The target is a four-helix bundle copper-binding protein from Bacteroidota.

Target sequence: MKNSAMIEACLACFAACEMCATECIKMISADHLRCIALCRDCAEICALCIKLEQRDSEFSHDVMQLCVESCTACAAECEKFAAHHDHCRECAEVCRKCASECQAA

Starting binder sequence: GLSREEAKEILVKYAEAHGYSEEEVEEFIKAEGLTDEDIRKLGEIVENNPEVEIEIFFEMAKRLREQAAAAQ

Predicted starting complex, target first:
């Protein structure tokens, strides 16, 4: 697995964001709508990062930079709810780690 | 507080903005078994957040009914 630390962080972020978006949807609350949207987008971008890095895509670096931006925004939004919702706290922590690994790669 | 009728009107306007007809909204309400309270809650959400992606709205409606069924 190429760039295993970045890939493992993206896998964890993908899973955490999918779970967080789903749990936030179940809350049926307008307060979490932005969190839902950012988590869904971030999960898609993390999956793309994994794919492009493993296939040696000429676009892998560009997608990593997008991943930094999306994970950073998602983490910031999830942090607003972290004190009251474990799924938001966990997602924010994983997104921060993922952004750090993508930036370092 | 929105009335059921006010909330339905809001949901229809929201759905029409996303390419759905009033008839399709009525069919969705019946198909998902949305109660008057469900309609009022969803109406408030979209009234205050009209740009929410319609796919998220559909999933919220589905989960609302699943949670109600599980609580019985």
């Amino acid at each position: 697995m190429k760039n295993s630390a970045m890939i493992e962080a993206c896998l964890a972020c993908f899973a955490a964001c999918e779970m967080c978006a789903t749990e936030c949807i179940k809350m049926i609350s307008a307060d979490h709508l932005r969190c839902i949207a950012l988590c869904r987008d971030c999960a898609e971008i993390c999956a793309l990062c994994i794919k492009l890095e493993q296939r040696d895509s000429e676009f892998s670096h560009d997608v990593m930079q997008l991943c930094v931006e999306s994970c950073t925004a998602c983490a910031a939004e999830c942090e607003k709810f972290a004190a009251h919702h474990d799924h938001c706290r966990e997602c924010a922590e994983v997104c921060r780690k993922c952004a750090s690994e993508c930036q370092a790669a | 507080g929105l009335s059921r009728e006010e909330a339905k009107e809001i949901l229809v306007k929201y759905a029409e903005a996303h390419g759905y007809s009033e008839e399709e909204v009525e069919e969705f309400i019946k198909a998902e078994g949305l109660t008057d309270e469900d309609i009022r809650k969803l109406g408030e959400i979209v009234e205050n957040n009209p740009e929410v992606e319609i796919e998220i709205f559909f999933e919220m409606a589905k989960r609302l009914r699943e949670q109600a069924a599980a609580a019985q």

All structures here are computed, and every effect on binding is predicted from them rather than measured.

## Round 1: E55N

Binder E55, in helix 4, only grazes target R40. As a variant of the starting design, E55N is predicted to be a weaker binder, and the mutation is dropped. N55 still grazes R40, and binder I56 gains contact with target A37. Removing a negative charge near the arginine probably costs some electrostatic attraction.

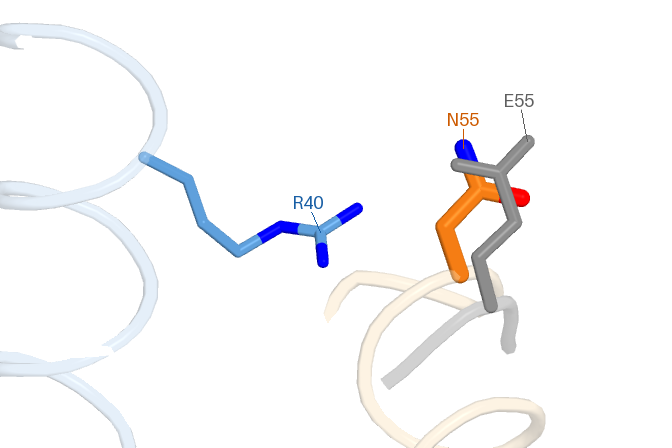
E55N beside target R40, with the old side chain in gray, the new one in orange and the target in blue. The close-ups each come from a single predicted structure, whose polar contacts are dashed; the text goes by what most predictions agree on, which may be fewer bonds.

## Round 2: L64I

Binder L64, in helix 4, packs against target I28. The L64I variant gains predicted affinity and becomes the working design. I64 still contacts I28, while binder Q67 exchanges its hydrogen bond to the target K26 backbone for packing against I28, and binder I56 reaches target A37. The β-branched isomer may fit the hydrophobic loop residue I28 better, letting the helix settle slightly differently.

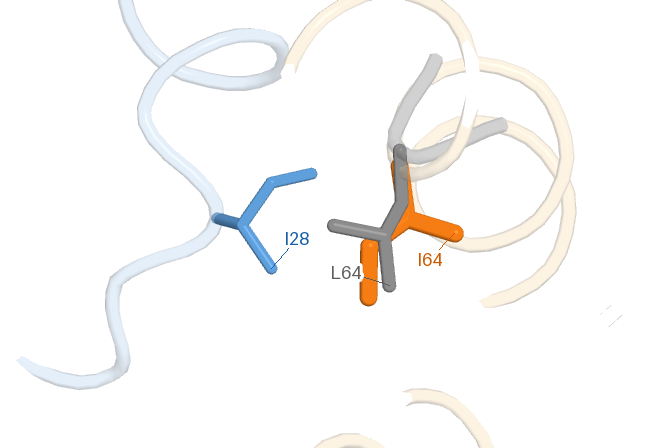
L64I beside target I28.

## Round 3: N48E, E53D, I56V and F58M

Binder I56, in helix 4, rests on target I36, A37 and R40, and loop residue E53 lies near the similarly charged target D41. N48 (helix 3) and F58 (helix 4) make no consistent target contact. Given all four mutations, the variant is expected to surpass the working design in binding, and all are carried forward.

V56 keeps I36 and R40 but not A37, D53 brushes R40, and binder M60 gains packing against target I25. E48 and M58 have no stable partner. The shorter aspartate may ease repulsion from D41, but no single mutation can be credited.

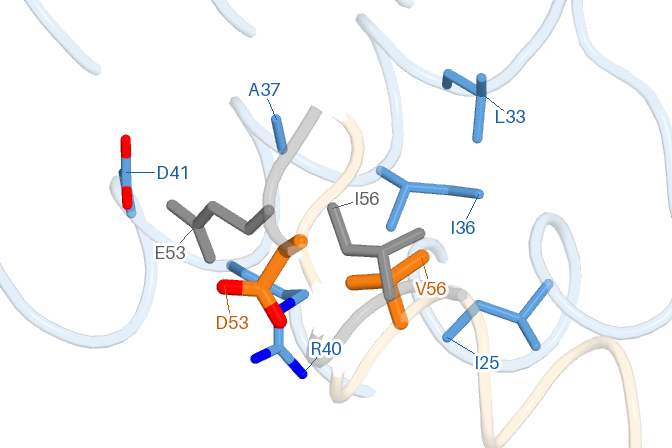
I56V and E53D with target I25, L33, I36, A37, R40 and D41.

## Round 4: N49S

Binder N49, in the loop after helix 3, leans on target L33. With N49S, the binder outperforms the working design in predicted binding and replaces it. S49 only skims target A30 and L33, but binder I45 now meets target S29, and binder E48 meets A30. The smaller side chain may let helix 3 approach the target, apparently outweighing the new proximity of E48 to the negatively charged target D31.

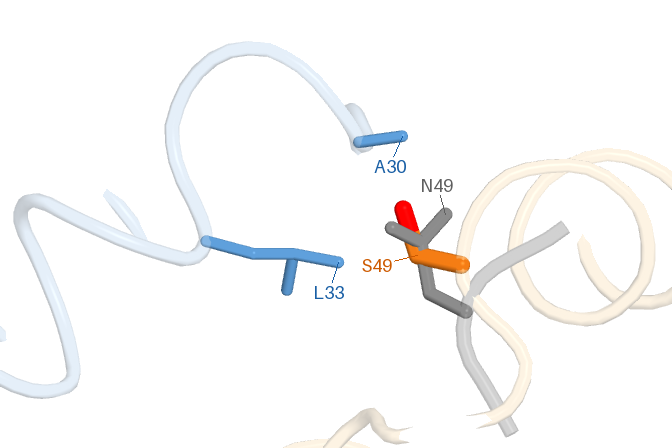
N49S with target A30 and L33.

## Round 5: Q67N

Binder Q67, in helix 4, lies against target K26 and I28. With Q67N, the binder is expected to bind less tightly, so glutamine stays. N67 hydrogen-bonds to the K26 backbone but gives up both packing contacts, and binder I45 loses target S29. The hydrogen bond seems not to repay the packing lost with one methylene group.

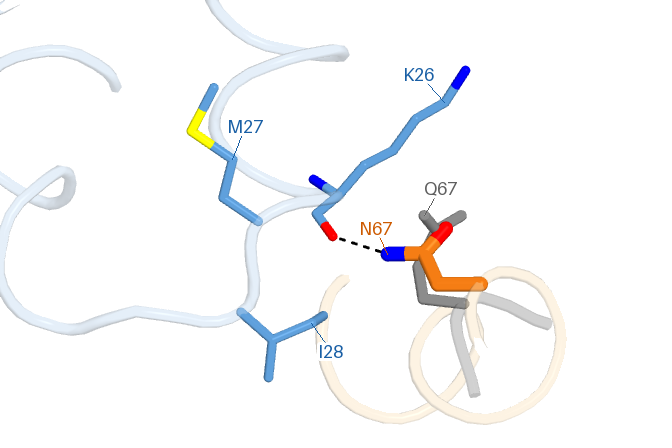
Q67N with target K26, M27 and I28.

## Round 6: D53S, V56L, R63K and Q67W

Binder loop residue D53 brushes target R40. In helix 4, V56 contacts target I36 and R40, R63 contacts target K26, and Q67 contacts K26 and I28. The variant with all four mutations is predicted to be a far weaker binder than the working design and is discarded. Its complex cannot be modelled reliably, so the new contacts are unknown. The larger leucine and tryptophan might crowd the interface, but the four effects cannot be separated.

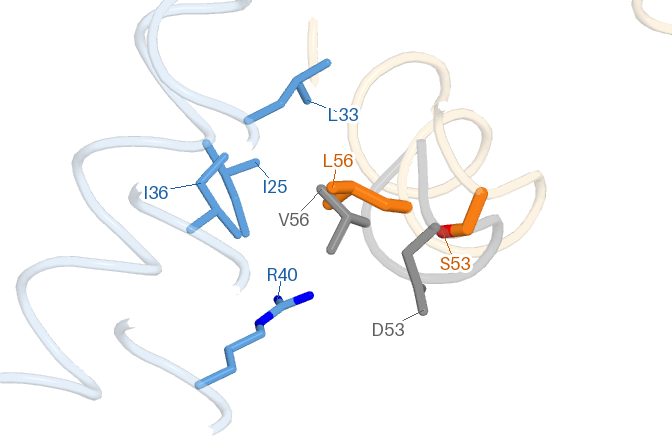
V56L and D53S with target I25, L33, I36 and R40.

## Round 7: E47K

Binder E47, in helix 3, has no persistent contact with the target. The E47K variant roughly keeps its predicted affinity, and the working design is unchanged. K47 also finds no partner, which probably explains why the charge reversal matters little.

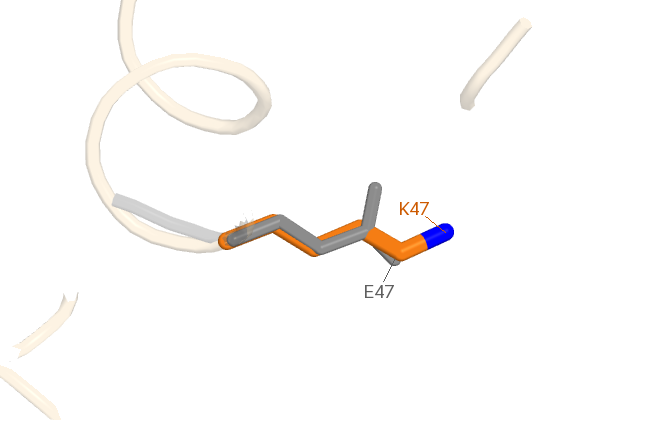
E47K, with no target residue near enough to draw.

## Round 8: K41R, E48I, V52A and D53W

In binder helix 3, K41 touches target I28, and E48 touches target A30 near D31. In the following loop, V52 packs against target L33 and D53 grazes target R40. Given these four mutations, the variant is expected to fall far short of the working design in binding and is set aside. No dependable binding geometry emerges. Reduced cover of L33 by alanine and the bulk of tryptophan are possible causes, neither tested alone.

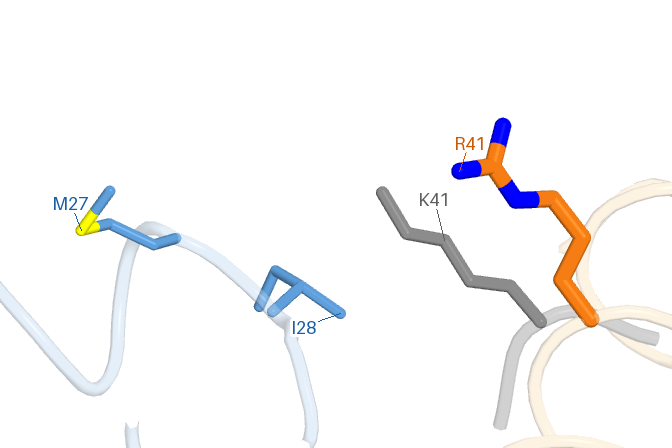
K41R with target M27 and I28, the variant superposed on the working design's pose.

## Round 9: K30E

Binder K30, in helix 2, does not steadily engage the target. With K30E, the binder is predicted to perform much like the working design, which retains lysine. E30 is equally uninvolved, so the charge here probably lies too far from the target to matter.

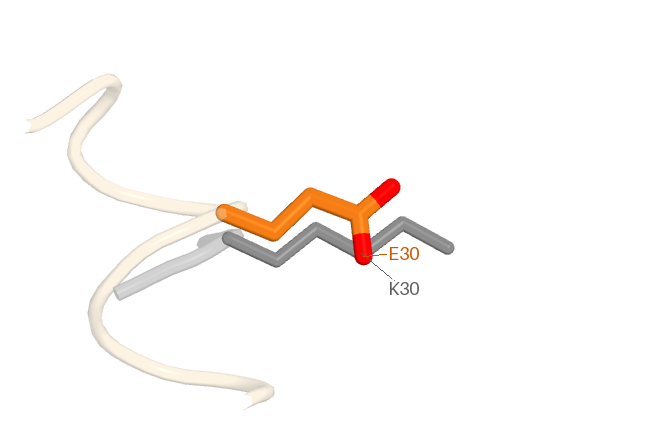
K30E, with no target residue within drawing range.

## Round 10: R40K

The binder's own R40, in helix 3, forms no lasting target contact. With R40K, the binder is expected to bind about as tightly, and the mutation is not adopted. K40 preserves the positive charge and likewise lacks a partner, consistent with a neutral exchange.

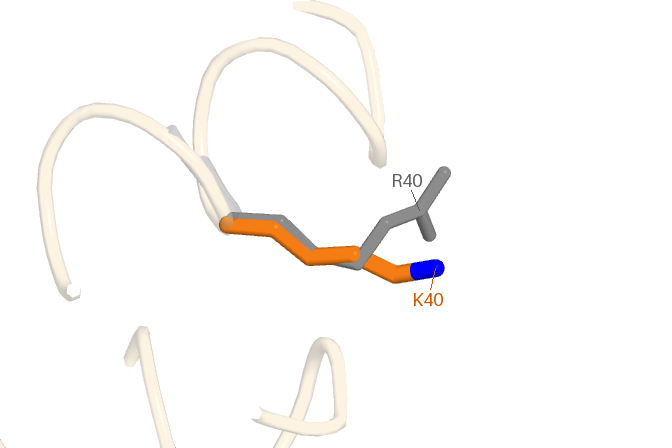
Binder mutation R40K, with no target residue close enough to show.

## Round 11: R63Y

Binder R63, in helix 4, packs against target K26 although both are positively charged. As a variant of the working design, R63Y is predicted to be a much weaker binder and is rejected. Y63 contacts both K26 and target I28, but binder Q67 loses its packing against K26. The rigid ring may disturb the fit of helix 4, at a cost greater than any relief of charge repulsion.

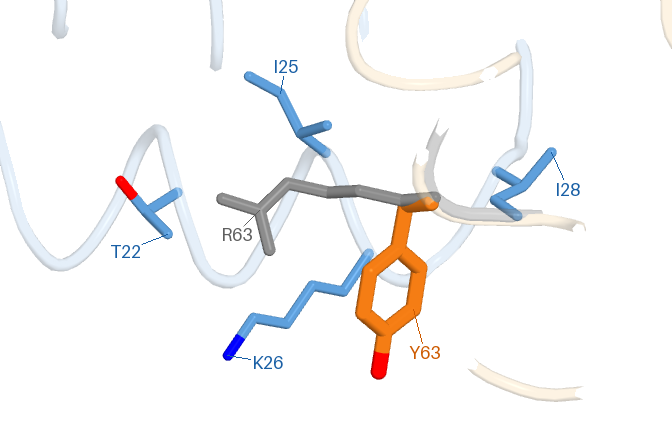
R63Y with target T22, I25, K26 and I28.

## Round 12: K41I, E48T, V52I and M60F

Binder K41, E48 and V52 contact target I28, A30 and L33, respectively, while M60 in helix 4 spans target I25, I28 and L33. The variant with these four mutations suffers a large loss of predicted affinity and is not kept. Its placement on the target is too uncertain to assign contacts. Phenylalanine may not fit where flexible methionine does, though the three new β-branched residues could also be responsible.

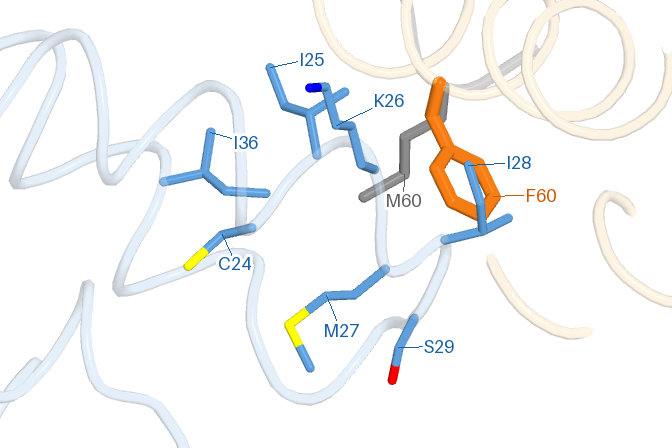
M60F with target C24 through S29 and I36, the variant superposed on the working design's pose.

## Round 13: R63E

This mutation reverses the charge of binder R63, which lies against the positive target K26. Given R63E, the variant is expected to fall short of the working design in binding, so arginine remains. E63 packs against K26 and target I28 without forming a salt bridge. Binder Q67 trades its packing against K26 for a hydrogen bond to that residue's backbone, and binder I45 loses target S29. As with tyrosine, the replacement reaches I28 while Q67 loses packing, suggesting that local fit matters more here than charge pairing.

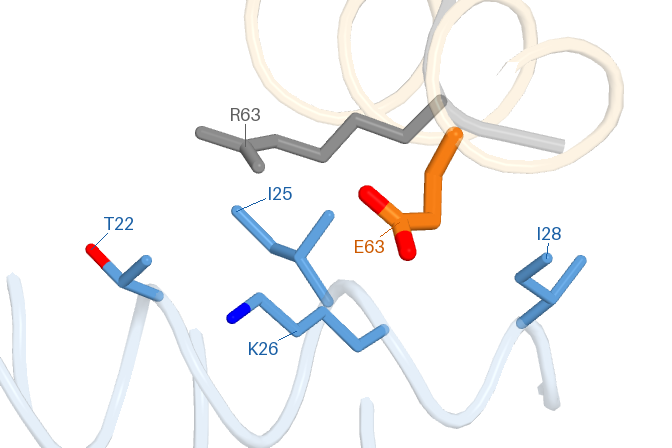
R63E with target T22, I25, K26 and I28.

## Round 14: E23K

Binder E23, in helix 2, has no regular partner on the target. With E23K, the binder performs about like the working design in predicted binding, and glutamate is retained. K23 makes no stable contact either, again suggesting that charges away from the interface have little influence.

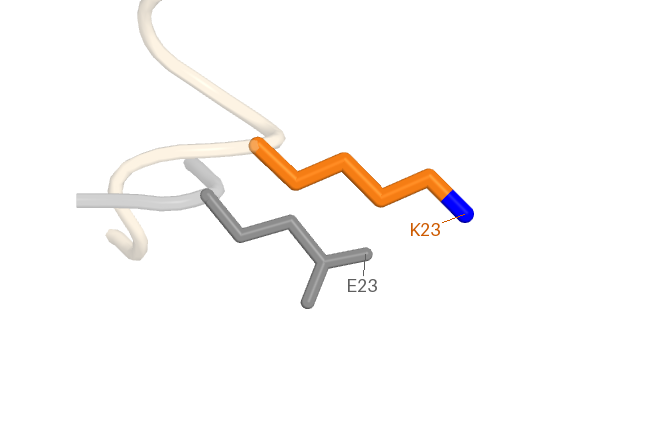
E23K, with no target residue near enough to appear.

## Round 15: V52I, E55F, M60I and R63E

In the working design, V52 contacts target L33, and E55 forms a salt bridge with target R40. M60 covers target I25, I28 and L33, and R63 rests on target K26. With all four mutations, the binder is expected to bind far less tightly, and none is carried forward.

I52 and I60 keep their predecessors' partners, and E63 touches I25, K26 and I28, but F55 merely grazes R40. Binder K41, I45 and V56 lose target I28, S29 and R40, respectively. V56 gains target A37, and binder Q67 hydrogen-bonds to the K26 backbone. The lost salt bridge and reduced helix 3 packing plausibly add to the penalty that R63E carries alone.

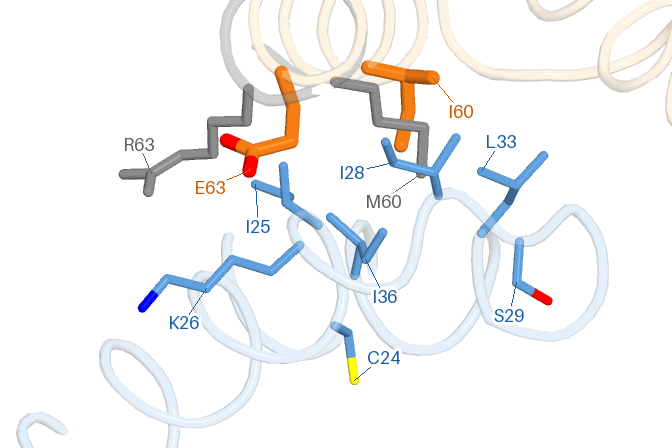
M60I and R63E with target C24, I25, K26, I28, S29, L33 and I36.

## Round 16: M60A

Binder M60 sits among the hydrophobic target residues I25, I28 and L33. As a variant of the working design, M60A is predicted to be a far weaker binder, and methionine stays. The modelling yields no trustworthy arrangement of the complex. A lone methyl group probably cannot bridge these three side chains and would leave a gap in the middle of the interface.

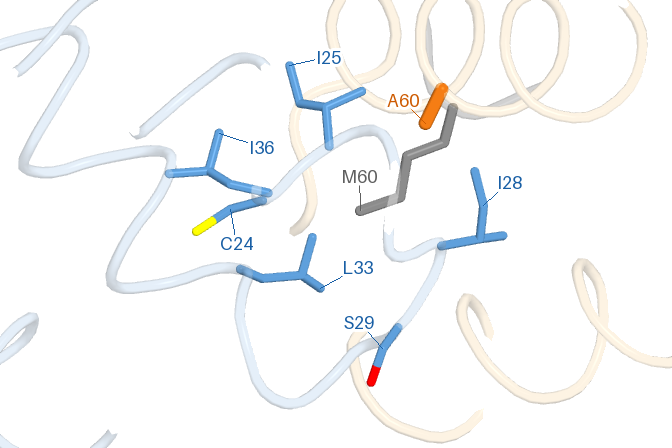
M60A with target C24, I25, I28, S29, L33 and I36, the variant superposed on the working design's pose.

## Round 17: M60K

Lysine, another long and flexible residue, replaces binder M60 at its contact with target I25, I28 and L33. The M60K variant loses a great deal of predicted affinity and is discarded. Again no reliable complex is obtained. Burying a charge in this nonpolar patch is probably costly, and together with M60A the result suggests that the position needs both reach and hydrophobicity.

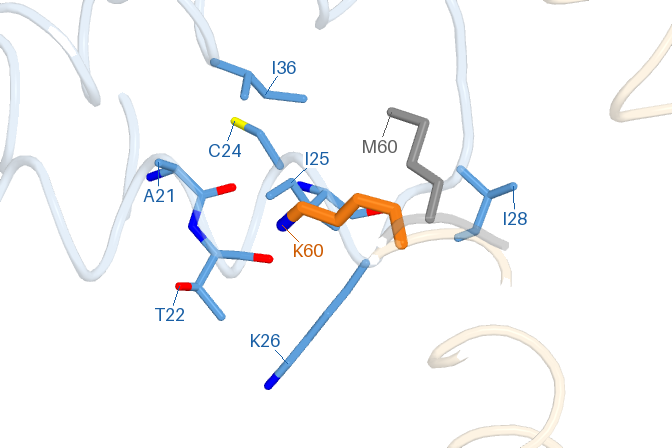
M60K with target A21, T22, C24, I25, K26, I28 and I36, the variant superposed on the working design's pose.

## The resulting design

The best design is the one reached in round 4, carrying N48E, N49S, E53D, I56V, F58M and L64I. It is predicted to bind far better than the starting design, and its interface is modelled with confidence.

Final binder sequence: GLSREEAKEILVKYAEAHGYSEEEVEEFIKAEGLTDEDIRKLGEIVEESPEVDIEVFMEMAKRIREQAAAAQ

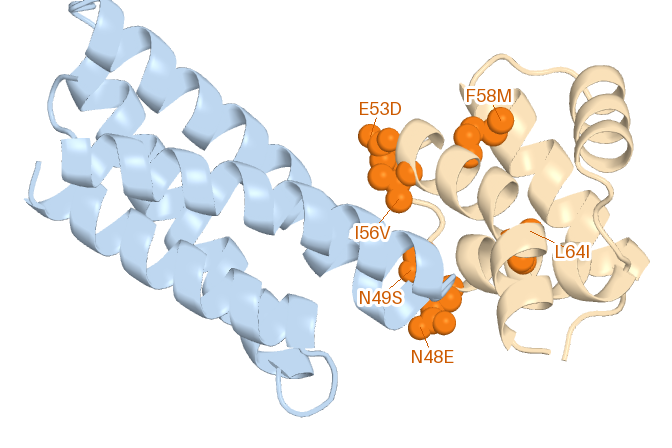
The final complex, with the target in pale blue, the binder in pale orange and side chains that differ from the start as orange spheres.

## What the predictions favor

The predictions favor a binder that covers the hydrophobic target residues I25, I28, L33 and I36 with closely fitted side chains from helices 3 and 4 and the loop between them. Binder M60 is central, and a long, flexible, nonpolar side chain appears to suit it best. Target I28 is further enclosed by binder K41, I45, I64 and Q67, with isoleucine preferred to leucine at 64 and glutamine to asparagine at 67. Binder V52 and V56 cover target L33 and I36, although neither position is tested alone.

At the rim, the predictions favor a small serine at binder position 49, an acidic residue at 55 facing target R40, and arginine at 63 despite the neighboring target K26. They disfavor shrinking or charging position 60, placing tyrosine or glutamate at 63, and trading packing at 67 for a backbone hydrogen bond. The variants that change four interface residues at once, each introducing an aromatic ring, all fare far worse. Single mutations at the noncontacting binder positions 23, 30, 40 and 47 leave predicted binding about the same.